Q: The target is the immunity protein Imm33 domain-containing protein from Ornithinimicrobium, or possibly one domain of it.

Target sequence: MELDAARVARIYGSPLHLPDPSEMLGLAQDAREEAWPLNGLRHRPEGGACGWFVWAGEELSADPDFFRPVHVGHLATRCPSVLPYLGLAPGWRFLIAPGYEDVWCDPSLLSPVVRRW

Starting minibinder sequence: NNMTDEEFAAEITELVSTLAEIVAEPIKDEDSRISRFFRLHNVRIRLLELQRKVRRQGAKAQEAVANAALQAVAEALQ

Predicted starting complex, target first:
């Protein structure tokens, strides 16, 4: 499926990092199309995960299982409105609703692992 | 609204306890490994939001506590 991911990345100045449909992302249990606003943030890809975490509303749940692994390819039926934003590079965030779009980079998402010797 | 010391203590205590529980679970198969990864990231995201709140308030000691917890999560993700 061709999406506006390249356009979104260009407009906001992000490198284009399209996830593979077989990679996983974290999807909140209540996230779905029309559960506005839809939030997303992207950590570094690791171990078959593309780094995206997507939820509905403004608050994160205290439930440690709030995010469930979902393959990127399944998101087209669950939350198609987020698809144009999934090409944003690690460190990027979005907040979207009808008539509202906020896209920004948060470098703190990429904080390095600090190792003790 | 600014976060009170009591609210911060409650949040950080819950997150650290959750982290300890996740780390204590044995990794027995691919499903448990995947579950652990996503649960650790849930803790990380909540800690990042907590860190942002206390940083905005100028609460340097609380920010240092949040940073230490973030470091512990990063190590667990290895």

A: All structures and binding effects here are computed predictions, with no experimental measurement behind them.

Q: Arg44, in the binder's second helix, rests against the target's His43 and hydrogen-bonds to its Leu109 backbone. What does glutamine do there?

A: It is predicted to weaken binding. The variant has no reliable placement on the target; glutamine may be too short to reach that backbone.

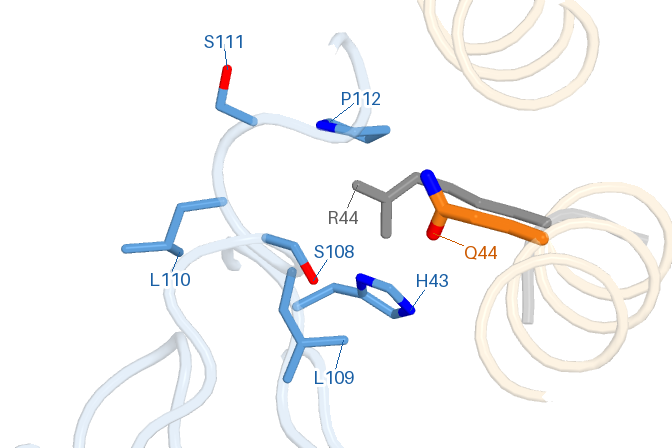
Glutamine (orange) in place of Arg44 (gray), with target residues including His43 and Leu109 in blue. Throughout, dashed lines are the polar contacts of just the one model drawn; the discussion ignores those that don't recur across predictions.

Q: On the same helix, Asn42 hydrogen-bonds to the target's Asp63 backbone and touches Pro64 and Phe67. What about aspartate in its place?

A: Computed binding goes down, and the docking becomes uncertain. Aspartate loses the side-chain hydrogen-bond donor and brings negative charge to an acidic loop, either of which could hurt.

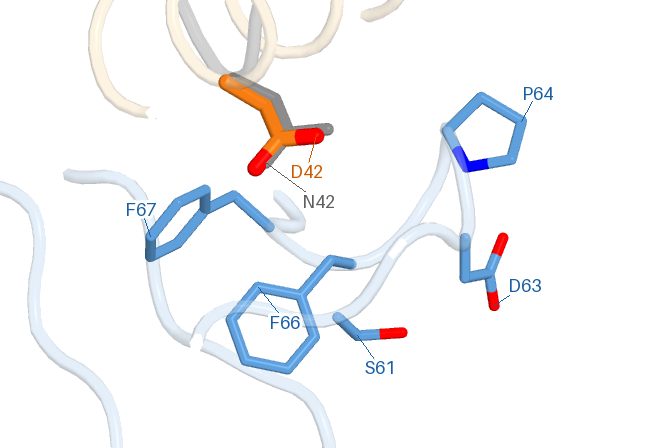
Aspartate in place of Asn42, with the target's Asp63, Pro64 and Phe67.

Q: The binder's His41, also in the second helix, lies against the target's His43 and Phe53. What if it becomes glycine?

A: Predicted binding hardly changes. Glycine only grazes those residues, while the binder's Phe37 gains contact with Phe53, perhaps compensating. The starting design remains the best design so far.

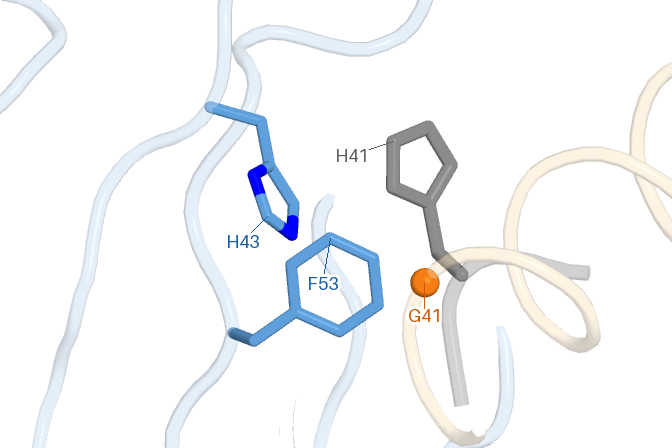
Glycine in place of His41, with the target's His43 and Phe53.

Q: Glu75, in the binder's third helix, has no lasting contact with the target. How does methionine fare?

A: The calculation rates it about the same. Methionine reaches the target's Val114, but this peripheral contact seems to add little, and it is not kept.

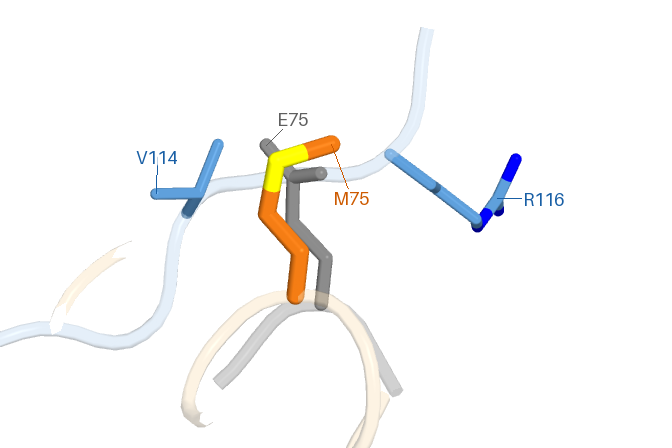
Methionine in place of Glu75, with the target's Val114 and Arg116.

Q: And serine in place of His41, the ring that meets the target's His43 and Phe53?

A: Expected affinity holds level, so histidine stays. Serine touches Phe53 alone, and the binder's Arg52 gains a salt bridge to the target's Asp106. As with glycine, the ring appears dispensable.

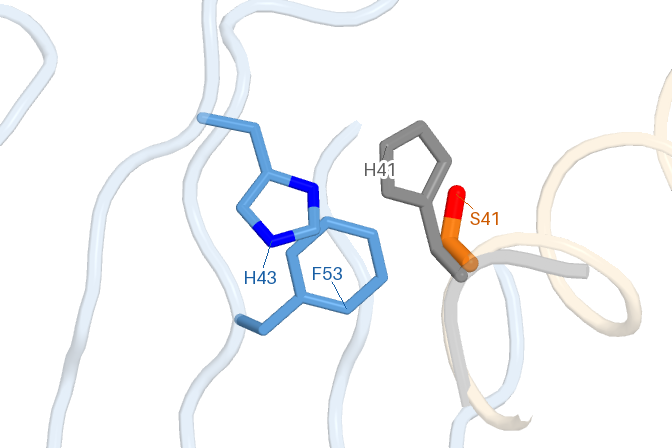
Serine in place of His41, with the target's His43 and Phe53.

Q: Arg46, in the binder's second helix, contacts the target's Leu60 and Ala62 and hydrogen-bonds to the Ala62 backbone. What happens with lysine?

A: Lysine is disfavored by the calculation, which finds no dependable binding arrangement. Positive charge alone seems insufficient; arginine's reach and broad, flat tip may fit this loop better.

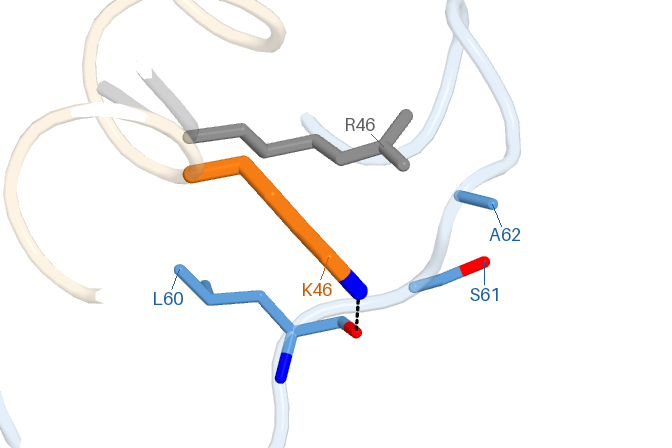
Lysine in place of Arg46, with the target's Leu60, Ser61 and Ala62.

Q: Further along that helix, Glu49 forms a salt bridge with the target's Arg93. What comes of phenylalanine in its place?

A: It is expected to enhance affinity, and this variant becomes the best design so far. The ring nestles against the target's Leu41, Trp55, Leu60 and Arg93, and the binder's Arg52 pairs with Asp106. Covering this largely hydrophobic patch probably outweighs the lost salt bridge.

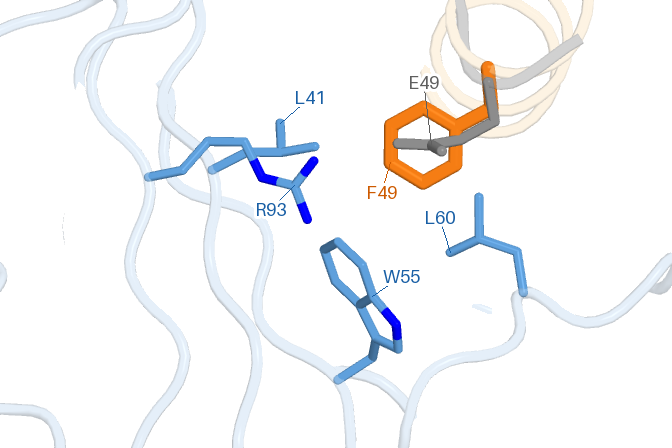
Phenylalanine in place of Glu49, with the target's Leu41, Trp55, Leu60 and Arg93.

Q: In that design, Gln71 in the third helix touches the target's Val113. What does arginine there give?

A: There is no appreciable change in predicted binding, and glutamine is retained. Arginine finds no stable partner, and the binder's Arg44 stops packing against the target's His43. Position 71 seems to contribute little.

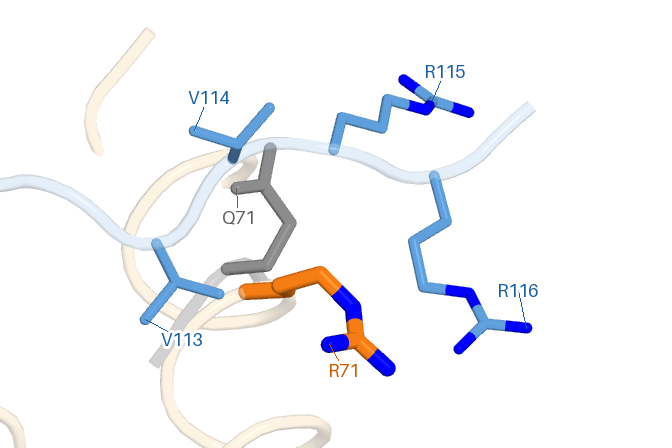
Arginine in place of Gln71, with the target's Val113 through Arg116.

Q: Phe37, in the binder's second helix, lies on the target's Glu46 and Ala49. How does asparagine compare?

A: Computed binding drops sharply, and the position of the binder is left in doubt. A small polar side chain probably cannot replace the ring's broad contact with this loop.

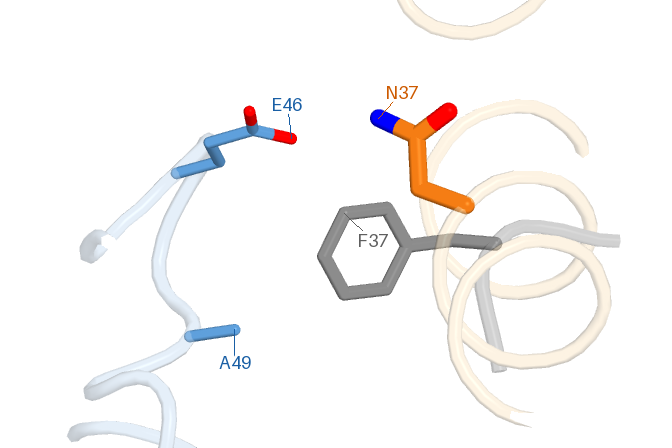
Asparagine in place of Phe37, with the target's Glu46 and Ala49.

Q: The binder's Phe49 sits against the target's Leu41, Trp55, Leu60 and Arg93. Suppose it becomes arginine?

A: That is predicted to weaken binding greatly, with no trustworthy complex emerging. It would put a positive charge on a hydrophobic patch beside Arg93, a likely mismatch.

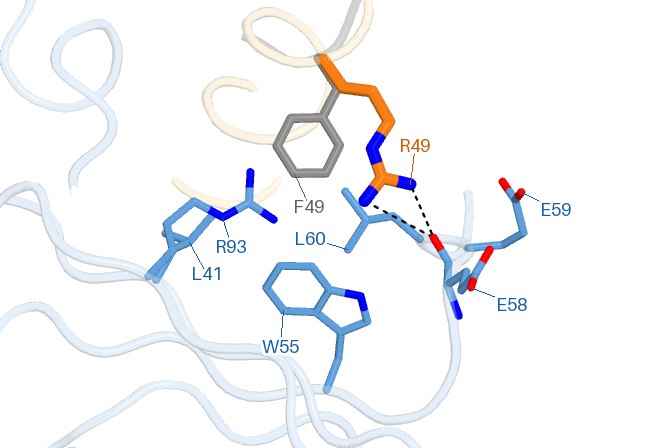
Arginine in place of Phe49, with the target's Leu41, Trp55, Leu60 and Arg93.

Q: Thr18, in the binder's first helix, touches the target's Pro64. What about valine?

A: The calculation is indifferent, so threonine stays. The similarly shaped valine also touches Pro64, suggesting that the hydroxyl matters little.

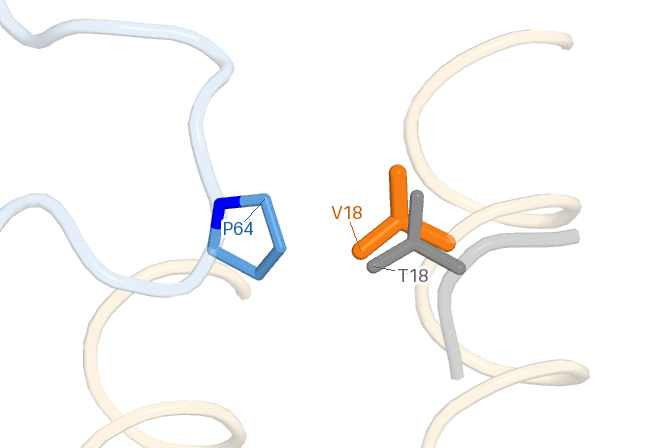
Valine in place of Thr18, with the target's Pro64.

Q: What of isoleucine in place of Phe49, whose ring meets the target's Leu41, Trp55, Leu60 and Arg93?

A: It is expected to reduce affinity substantially, and its docking is unreliable. Being hydrophobic is apparently not enough: a shorter, branched side chain may fail to span the patch as a flat ring does.

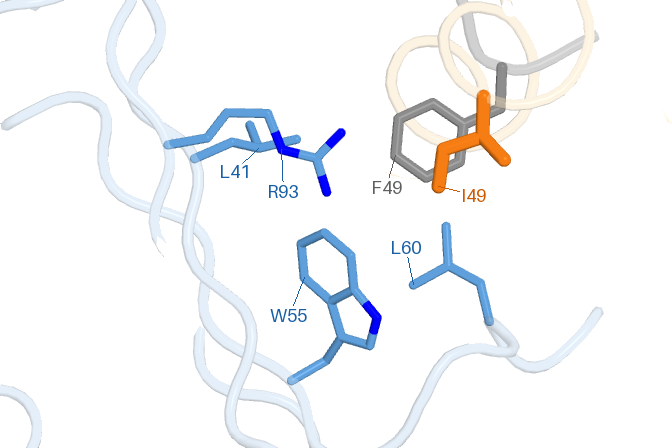
Isoleucine in place of Phe49, with the target's Leu41, Trp55, Leu60 and Arg93.

Q: And lysine in place of Phe37, which covers the target's Glu46 and Ala49?

A: Lysine is strongly disfavored by the calculation, and no convincing bound structure results. Although it could in principle pair with Glu46, this result and the asparagine one suggest that the site prefers a broad nonpolar surface.

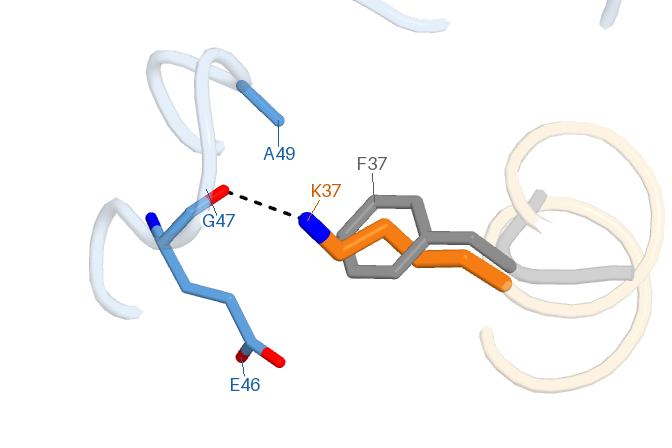
Lysine in place of Phe37, with the target's Glu46, Gly47 and Ala49.

Q: Leu48, in the binder's second helix, only brushes the target's His43, Ser108 and Leu109. What does valine do?

A: Computed binding goes down. Valine keeps just a faint contact with Ser108. Such light contacts hardly explain the decline, though valine's lower helix propensity may contribute.

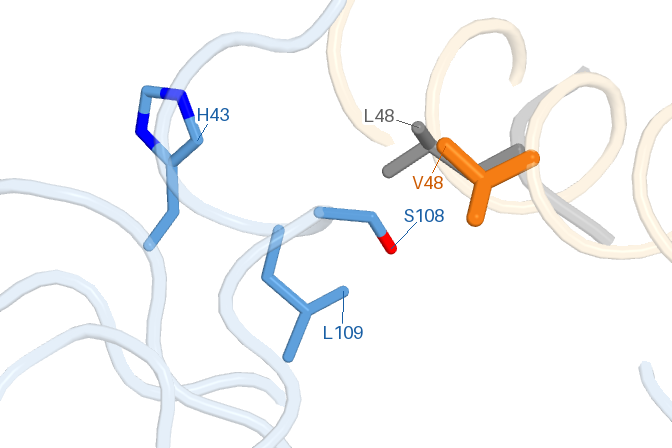
Valine in place of Leu48, with the target's His43, Ser108 and Leu109.

Q: In the best design so far, Asn42 hydrogen-bonds to the target's Pro64 backbone and touches Pro64 and Phe67. What happens with histidine in its place?

A: It is predicted to strengthen binding greatly and is carried forward alongside Phe49. Histidine hydrogen-bonds to the backbone of the target's Ser61 and Asp63 and contacts Ala62, Phe66 and Phe67, though the binder's Arg46 loses its hydrogen bond to Ala62. A ring with a donor group, which aspartate lacks, probably suits this loop's mix of backbone and aromatic surfaces.

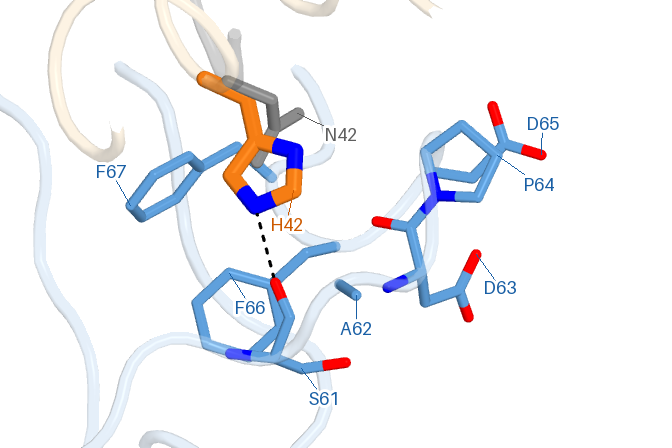
Histidine in place of Asn42, with the target's Ser61 through Phe67.

Q: His42 now bonds to the target's Ser61 and Asp63 backbone and touches Ala62, Phe66 and Phe67. How does tryptophan fare there?

A: Computed binding goes up, making this variant the best design so far. Tryptophan preserves those interactions and also packs against Asp63 and Pro64. The binder's Thr18 regains contact with Pro64, while Arg46 leaves Ala62. The larger ring likely fills the loop more fully while still offering a donor.

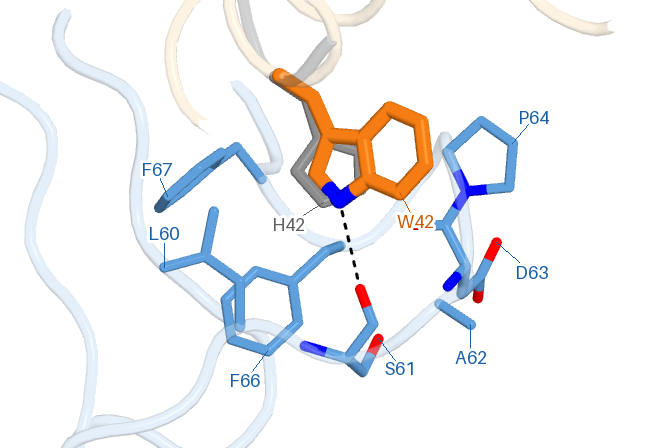
Tryptophan in place of His42, with the target's Ser61, Asp63, Pro64, Phe66 and Phe67.

Q: The binder's Gln71 now just skims the target's Pro112 and Val114. What about glutamate?

A: Expected affinity is essentially unchanged, and the substitution is not kept. Glutamate makes no persistent contact, while the binder's Ile45 picks up the target's His43. Neither charge seems to matter at position 71.

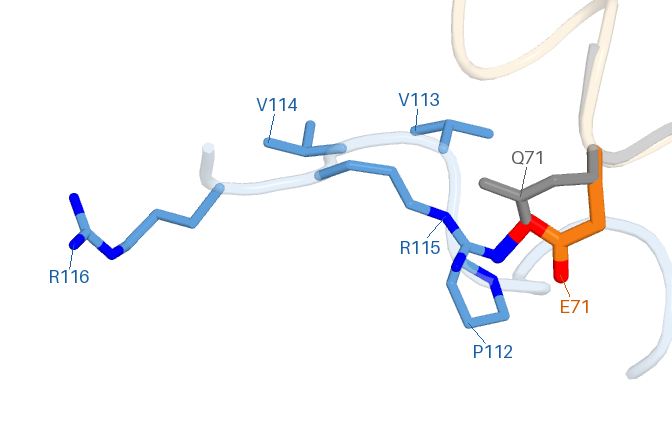
Glutamate in place of Gln71, with the target's Pro112 through Arg116.

Q: Which design is best overall?

A: The one with tryptophan in place of Asn42 and phenylalanine in place of Glu49. It is predicted to bind far more strongly than the starting design, and its interface is modelled with confidence.

Final sequence: NNMTDEEFAAEITELVSTLAEIVAEPIKDEDSRISRFFRLHWVRIRLLFLQRKVRRQGAKAQEAVANAALQAVAEALQ

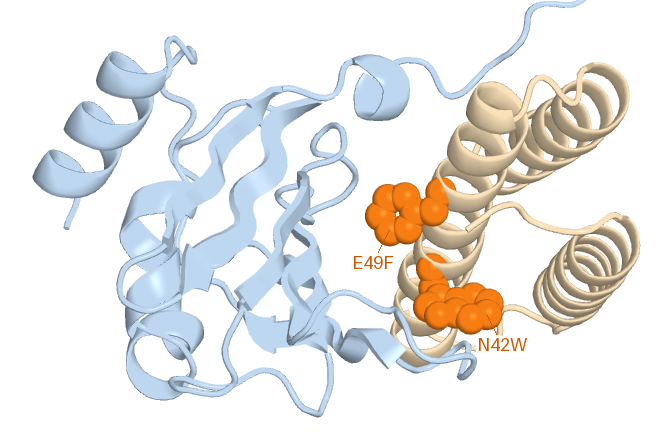
The final complex, with the target pale blue, the binder pale orange and the side chains that differ from the start as orange spheres.

Q: What does this target want from a binder?

A: The predictions favor an interface carried by the second helix, with aromatic rings at binder positions 37, 42 and 49. Phenylalanine at 37 covers the target's Glu46 and Ala49. Position 42 does best with a large ring that can also hydrogen-bond to the backbone around the target's Ser61 and Asp63. Phenylalanine at 49 spans the target's Leu41, Trp55, Leu60 and Arg93.

Around these, the calculation prefers arginine at 44 and 46 and leucine at 48. The binder's Ile34, Phe38 and Ile45 add hydrophobic packing, and Arg39 and Arg52 pair with the target's Asp65 and Asp106, but these are never substituted, so their importance is untested. Binder positions 18, 41, 71 and 75 tolerate the substitutions tried without predicted gain.

The predictions argue against asparagine or lysine at 37, aspartate at 42, arginine or isoleucine at 49, and the shorter glutamine at 44, lysine at 46 and valine at 48.